Side-chain substitutions in a minibinder against a ribonuclease P protein

The starting design was a 65-residue minibinder with two helices joined by a loop, modelled against the ribonuclease P protein component from unclassified Porticoccaceae. No experiments underlie the structures or binding outcomes described here; all are computed predictions.

Target sequence: MPGAAFGKNRRLLKSSDYTEVFDNNSVRVAHPNLLILSQPNGTETSRLGLVIGKKNVPTAVARNKIKRVVRETFRLTELPVAVDLVFLARKDLGKLSSAELAALIRQSWGRLTARLNKEINRDA

Starting design: DRPRVEAVLAEALEVWMNELVRLTDERGFRNEGNPRAPLSAISEATAAMKRRYQELLDKHGLEED

This is the structural model for those sequences.
């Protein structure tokens, strides 16, 4: 039986998982429509938490679309270290077309990768 | 009936995001390429979220698993 693409071991589940990232994130990507906070987790597996609130993304259809795109593109992204990561939807993210949304999120993963590589090299 | 812990967590995370947005708008950190978004805004939002989360857990007699 094939495993789930995004099982529990790939997700932040507890409040402490989120607050650990909030308090200790070392690598961030900021954009007017999204924020990504990350912290190397010392394991072999990255974990993803999503904060996609009703105030910033009012419709359930838009929230579910964003979740799907983020999870799919994150799963396909190779990061230089395993991280615990929180993706946050900011104002107007849900107003982007599907093509614009996917492009922005892929670009954001690229920025994250570049910044993680820079942080690793600075500490080495 | 009584909300589950995951629903309480989701509500608290909404508070975190709203506070972070408010604080970053007030402080003008709209620079999209800035990897060092104001850490004080993140800290303040996290404090607000932690307070709200604990308030909701207490209000509903819940404990995190």
């Amino acid at each position: 039986m094939p495993g789930a693409a995004f099982g529990k071991n790939r997700r932040l589940l507890k409040s402490s998982d989120y607050t650990e990232v909030f308090d200790n994130n070392s690598v961030r990507v900021a954009h007017p429509n999204l924020l990504i906070l990350s912290q190397p987790n010392g394991t072999e597996t990255s974990r993803l938490g999503l904060v996609i609130g009703k105030k910033n993304v009012p419709t359930a259809v838009a929230r579910n679309k964003i979740k799907r795109v983020v999870r799919e593109t994150f799963r396909l992204t190779e990061l230089p270290v395993a991280v615990d990561l929180v993706f946050l939807a900011r104002k107007d993210l849900g107003k982007l077309s599907s093509a614009e949304l996917a492009a922005l999120i892929r670009q954001s993963w690229g920025r994250l990768t570049a910044r993680l590589n820079k942080e690793i090299n600075r500490d080495a | 009936d009584r909300p589950r812990v995951e629903a309480v967590l989701a509500e608290a995370l909404e508070v975190w995001m709203n506070e972070l947005v408010r604080l970053t708008d007030e402080r003008g950190f709209r620079n999209e390429g800035n990897p060092r978004a104001p850490l004080s805004a993140i800290s303040e939002a996290t404090a607000a979220m932690k307070r709200r989360y604990q308030e909701l857990l207490d209000k509903h007699g819940l404990e995190e698993d």

On the binder's first helix, L9 and L13 lay against the target stretch bearing K14, S15, Y18 and F22. Binder W16 met target F22, L37 and L88, binder L13 and M17 touched target V51, and binder E14 hydrogen-bonded to the target backbone at K54 and K55. On the second helix, I42, K50 and Y53 rested on target F22, T19 and S15, respectively, while E64 in the tail hydrogen-bonded to target S15. Each design below was made from the best one so far, called the parent, and compared with it.

1. The substitutions were E to Y at position 14 and Y to G at position 53. E14 had engaged the target loop from G53 to K55, and Y53 had rested on target S15. The pair was predicted to be deleterious. No reliable pose emerged, so contacts could not explain the result, though lost hydrogen bonds or a helix loosened by glycine were plausible causes.

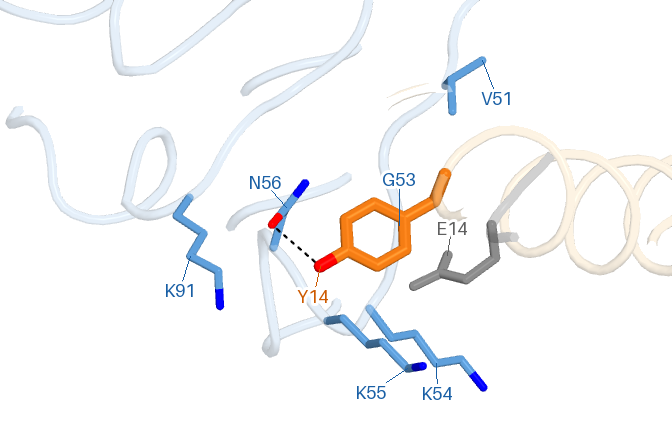
E to Y at position 14 near target G53, K54 and K55, with the old side chain gray, the new one orange and target residues blue. Only one of the repeated predictions is pictured each time, with dashes for its possible hydrogen bonds; the description keeps to bonds found in a majority of the models.

2. This design combined T to M at position 24 with F to I at position 29, where neither residue had touched the target consistently. It was predicted to be beneficial and became the parent. M24 lay against target R90, and the binder backbone at I29 and R30 hydrogen-bonded to that arginine. These gains may have outweighed contacts lost at binder L13 and E14, but neither substitution could be credited alone.

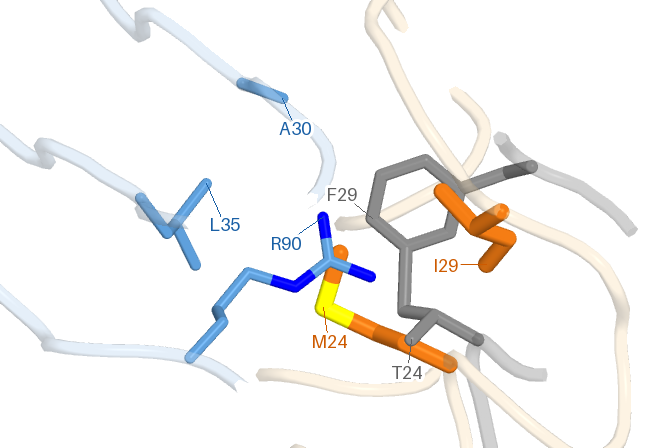
T to M at position 24 and F to I at position 29, near target A30, L35 and R90.

3. M to S at position 17 replaced a side chain that lay against target V51, G53 and L88. Predicted to be strongly beneficial, the substitution was carried forward. S17 hydrogen-bonded to target N56, and binder E14 gained hydrogen bonds to the target backbone at K54 and K55. A small polar residue probably let the helix settle against this loop better than methionine had.

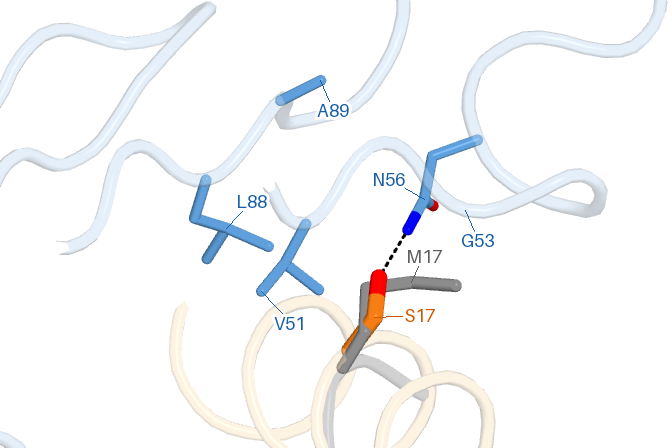
M to S at position 17, near target V51, G53, N56 and L88.

4. L to A at position 20 shortened a residue that touched target L88. The effect was predicted to be neutral, and the parent stayed. A20 only grazed L88, while binder M49 gained contact with target F22, possibly offsetting the loss.

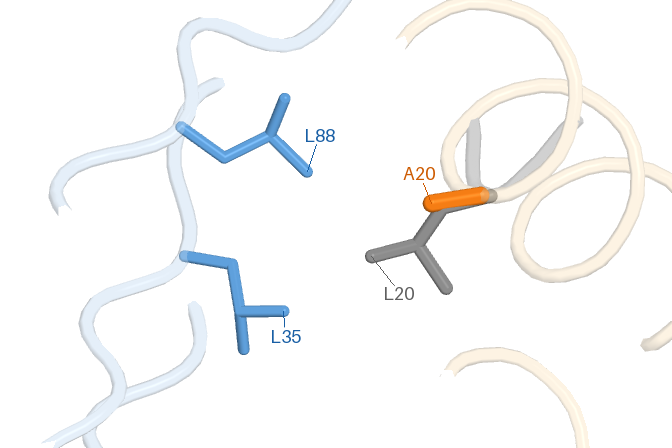
L to A at position 20, near target L35 and L88.

5. L to A at position 20 returned, with P to L at position 38 and E to D at position 64. L20 had contacted target L88, P38 had grazed target R28, and E64 had brushed target S15 and S16. Together they were predicted to be beneficial, and all three entered the parent. L38 lay against target R28 and L35, whereas A20 and D64 made only faint contact. Leucine's added nonpolar surface may have helped, despite lost hydrogen bonds from the binder backbone to target R28 and R90, but its effect was not isolated.

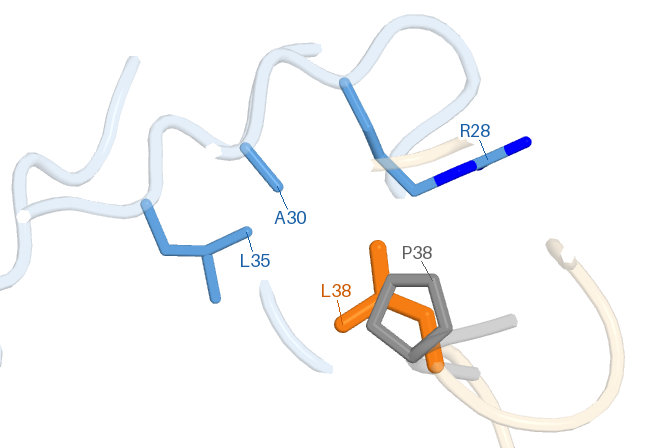
P to L at position 38, near target R28, A30 and L35.

6. Next came L to Y at position 38, L to W at position 39 and Y to L at position 53. Both leucines had touched target R28, L38 also met target L35, and Y53 rested on target S15. The set was predicted to be deleterious. Y38 contacted target A30 and L35, W39 reached target D23, and L53 barely reached S15. Leaving R28 or loosening the contact with S15 could have been responsible.

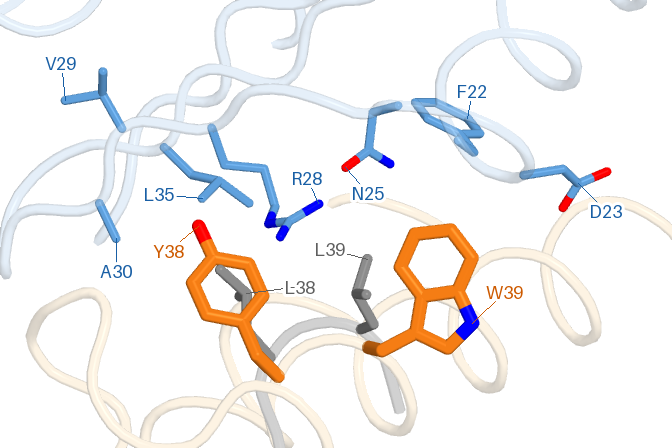
L to Y at position 38 and L to W at position 39, near target D23, R28, A30 and L35.

7. This design carried W to A at position 16, L to T at position 38 and Y to Q at position 53. W16 had sat among target F22, L37, V51, V86 and L88, with L38 on target R28 and L35 and Y53 on target S15. It was predicted to be strongly deleterious. All three new residues only skimmed the target. Uncovering the hydrophobic patch beneath the tryptophan was a likely cause, though the other substitutions may have contributed.

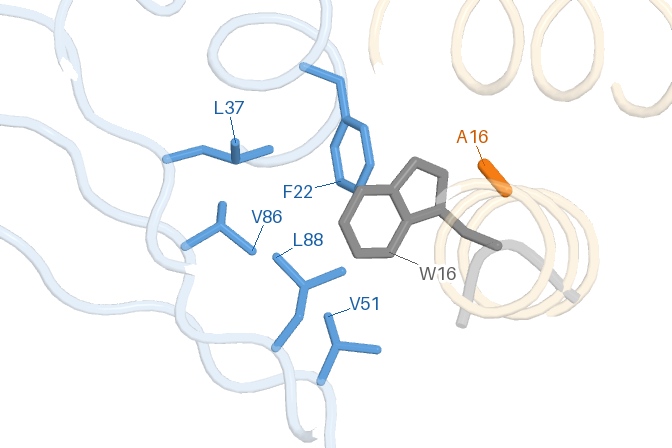
W to A at position 16, near target F22, L37, V51, V86 and L88.

8. D to K at position 64 reversed the charge of a residue that brushed target S15. The reversal was predicted to be neutral and was not kept. K64 made no lasting contact, suggesting that this tail position mattered little.

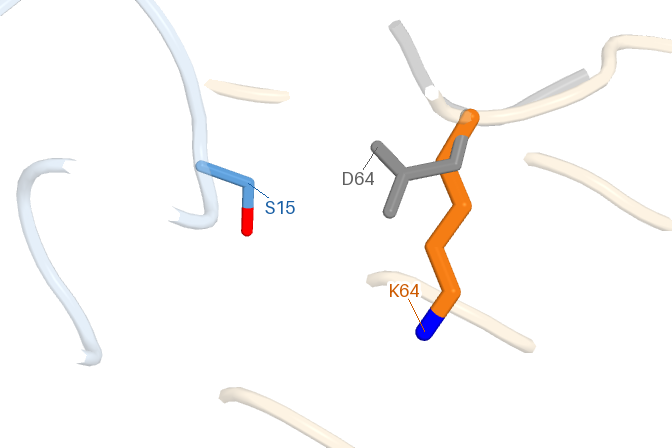
D to K at position 64, near target S15.

9. The substitutions were L to F at position 9, N to D at position 18 and R to E at position 30. L9 had touched target K14, S15 and Y18, while N18 met target K55 and R30 met target P32. The combination was predicted to be neutral, leaving the parent in place. F9 kept S15 and Y18, E30 kept P32, and D18 formed a salt bridge with K55. Contacts lost elsewhere, including binder E14's hydrogen bond to K55, may have cancelled any gain.

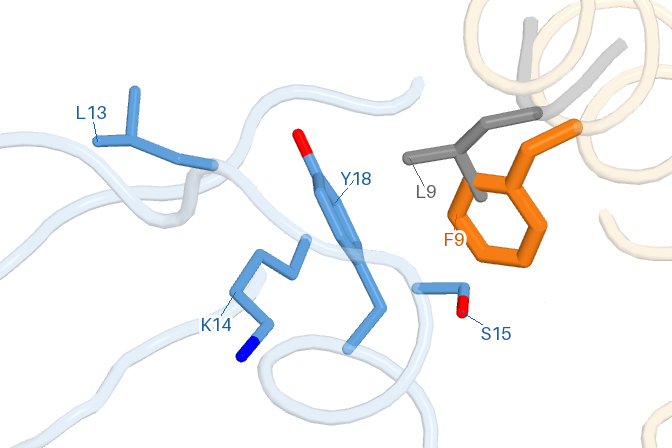
L to F at position 9, near target K14, S15 and Y18.

10. L to A at position 9 was joined by M to W at position 24 and D to A at position 25. L9 had covered target K14, S15 and Y18, M24 had touched target L35 and R90, and D25 had formed salt bridges with target R90 and K91. These changes were predicted to be strongly deleterious. W24 added target L88, but A9 only grazed S15 and A25 made no stable contact. Lost packing, lost charge pairing or the tryptophan's bulk could each have played a part.

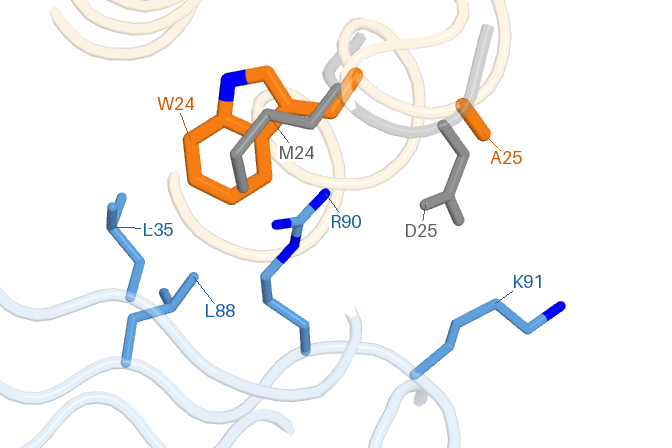
M to W at position 24 and D to A at position 25, near target L35, L88, R90 and K91.

11. L to H at position 23 and S to A at position 40 altered residues with no consistent target contact. Predicted to be neutral, they were set aside. Neither replacement engaged the target, which probably explained the result.

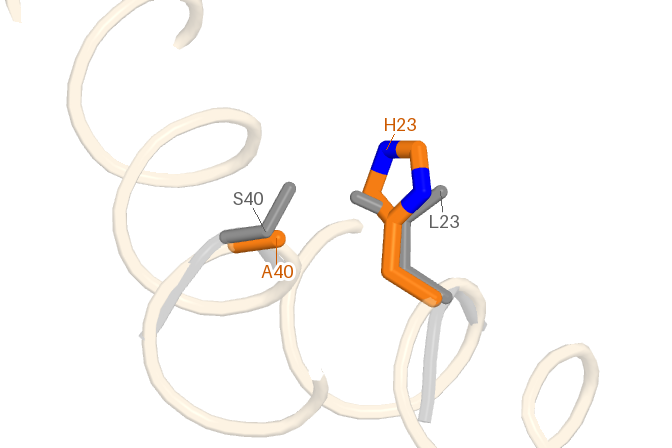
L to H at position 23 and S to A at position 40, with no target residue close enough to draw.

12. This design had L to I at position 13, L to D at position 38 and M to E at position 49. Binder L13 had touched target Y18 and F22, L38 had met target R28 and L35, and M49 had lain on target T19 and F22. The trio was predicted to be strongly deleterious, and the binder could not be placed with confidence. Putting carboxylates against largely nonpolar surface may have been costly, but there were no contacts to confirm this.

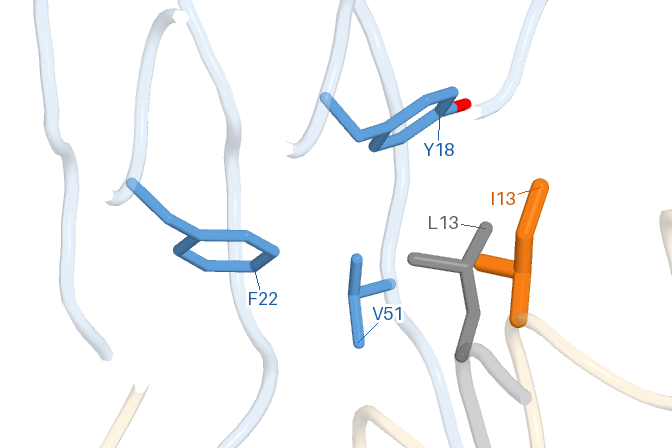
L to I at position 13, near target Y18, F22 and V51.

13. L to F at position 9 came with Y to F at position 53 and D to E at position 65. L9 had contacted target K14, S15 and Y18, Y53 had rested on S15, and D65 had brushed K14. The outcome was predicted to be neutral, so the parent remained. F9 retained S15 and Y18, F53 retained S15, and E65 had no stable partner. The tyrosine hydroxyl appeared dispensable.

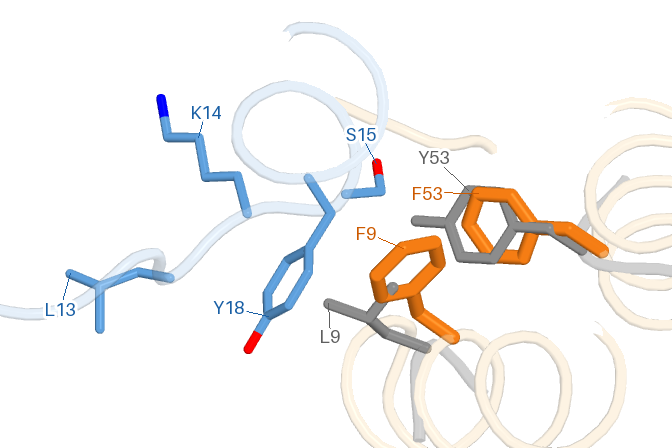
L to F at position 9 and Y to F at position 53, near target K14, S15 and Y18.

14. M to L at position 24 exchanged a residue lying on target L35 and R90. This was predicted to be neutral and was not retained. L24 still touched R90, suggesting that neither the sulfur nor the contact with L35 was essential.

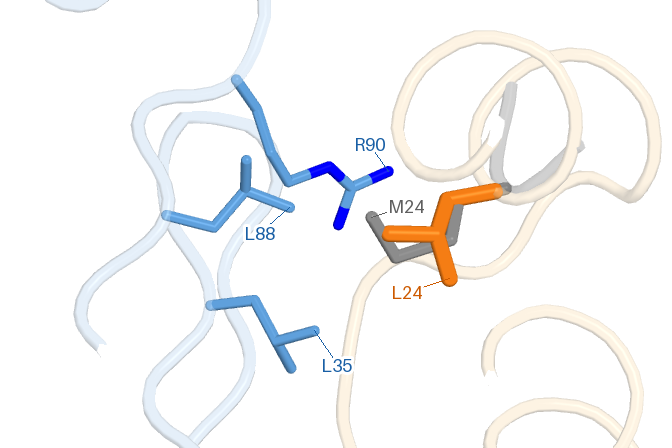
M to L at position 24, near target L35, L88 and R90.

15. M to Q at position 24 was paired with D to K at position 65. M24 had touched target L35 and R90, and D65 had grazed target K14. The design was predicted to be neutral, and the parent stood. Q24 lay against R90 and hydrogen-bonded to it, while K65 made no lasting contact. Reaching R90 seemed to matter more than being nonpolar.

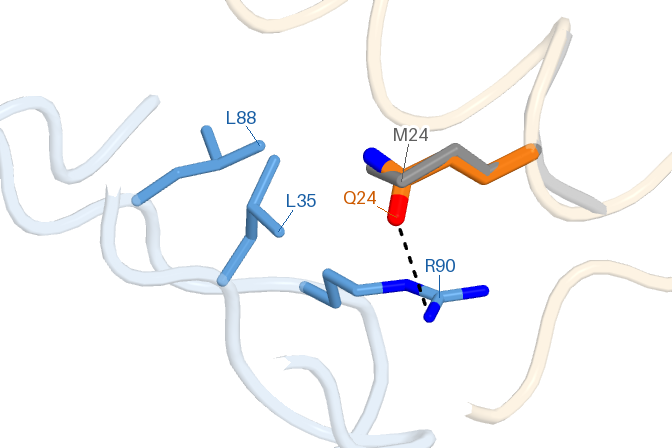
M to Q at position 24, near target L35, L88 and R90.

16. R to E at position 36 reversed a charge that had no regular partner on the target. It was predicted to be neutral and was dropped. E36 also stayed clear of the target, so its charge probably had little influence.

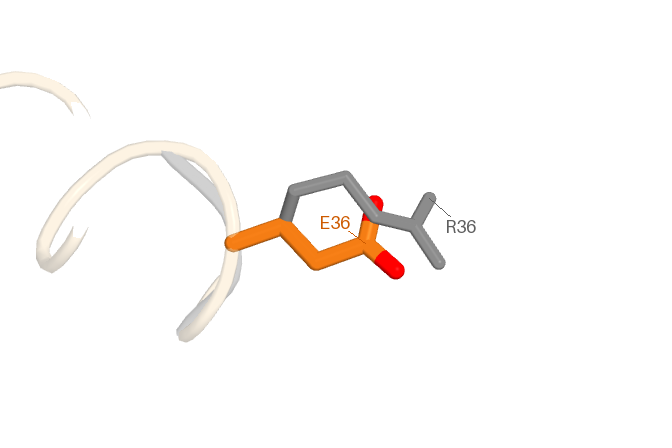
R to E at position 36, with no target residue close enough to draw.

17. I to Y at position 42 replaced a side chain resting on target F22 and L35. This single substitution was predicted to be strongly deleterious. Y42 met target L37 instead, and binder W16 lost contact with target V51 and V86. The larger ring probably crowded the hydrophobic centre of the interface and shifted the tryptophan.

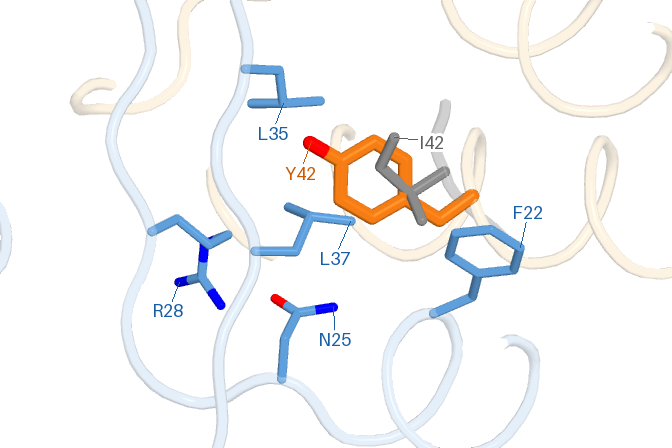
I to Y at position 42, near target F22, L35 and L37.

18. E to Q at position 14 removed the charge from a residue that touched target G53 and K54 and hydrogen-bonded to the backbone of K54 and K55. The change was predicted to be neutral and was not adopted. Q14 kept the bond to K54, suggesting that hydrogen bonding counted for more here than charge.

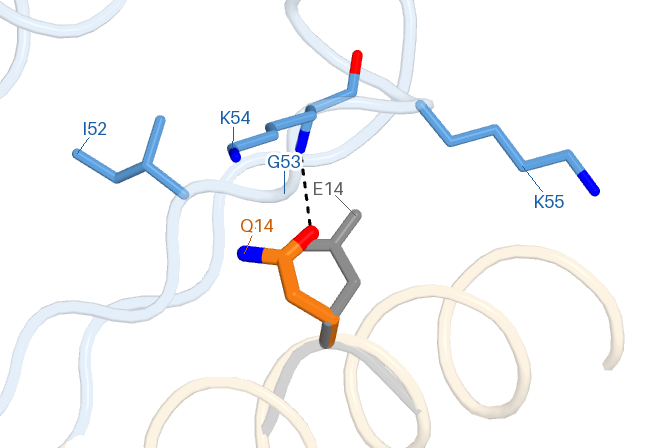
E to Q at position 14, near target G53, K54 and K55.

The best design overall was design 5, predicted to be far better than the start. It carried M to S at position 17, L to A at position 20, T to M at position 24, F to I at position 29, P to L at position 38 and E to D at position 64.

Final design: DRPRVEAVLAEALEVWSNEAVRLMDERGIRNEGNPRALLSAISEATAAMKRRYQELLDKHGLEDD

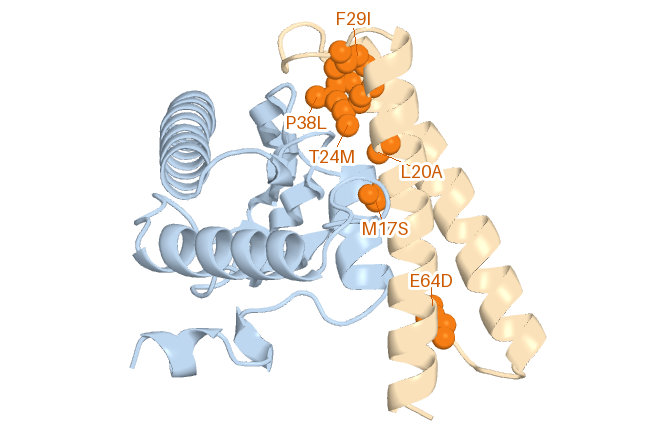
The whole final complex, with the target pale blue, the binder pale orange and side chains that differ from the start as orange spheres.

For this target, the predictions favored a hydrophobic centre: tryptophan at binder position 16 over target F22, L37, V51, V86 and L88, with a compact isoleucine at position 42. Binder L13 and M49 also covered target F22, and binder L38 lay on target R28 and L35. Near target S15, position 9 accepted leucine or phenylalanine, and position 53 tyrosine or phenylalanine.

Around that centre, they favored polar partners for the target's loops, most clearly a small serine at position 17 for N56, along with glutamate or glutamine at position 14 for the K54 backbone. Target R90 was met by methionine, leucine or glutamine at position 24, aspartate at position 25 and the backbone at position 29. Binder E32 paired with target R111 and R115, and binder K50 with target D23, though neither was varied.

The predictions disfavored methionine at position 17 and tyrosine at position 42. Less certainly, because these came in combinations, they disfavored alanine at positions 9, 16 and 25, acidic residues at 38 and 49, tyrosine at 14 and loss of the ring at 53. Positions 23, 36, 40, 64 and 65 appeared to offer little to gain or lose.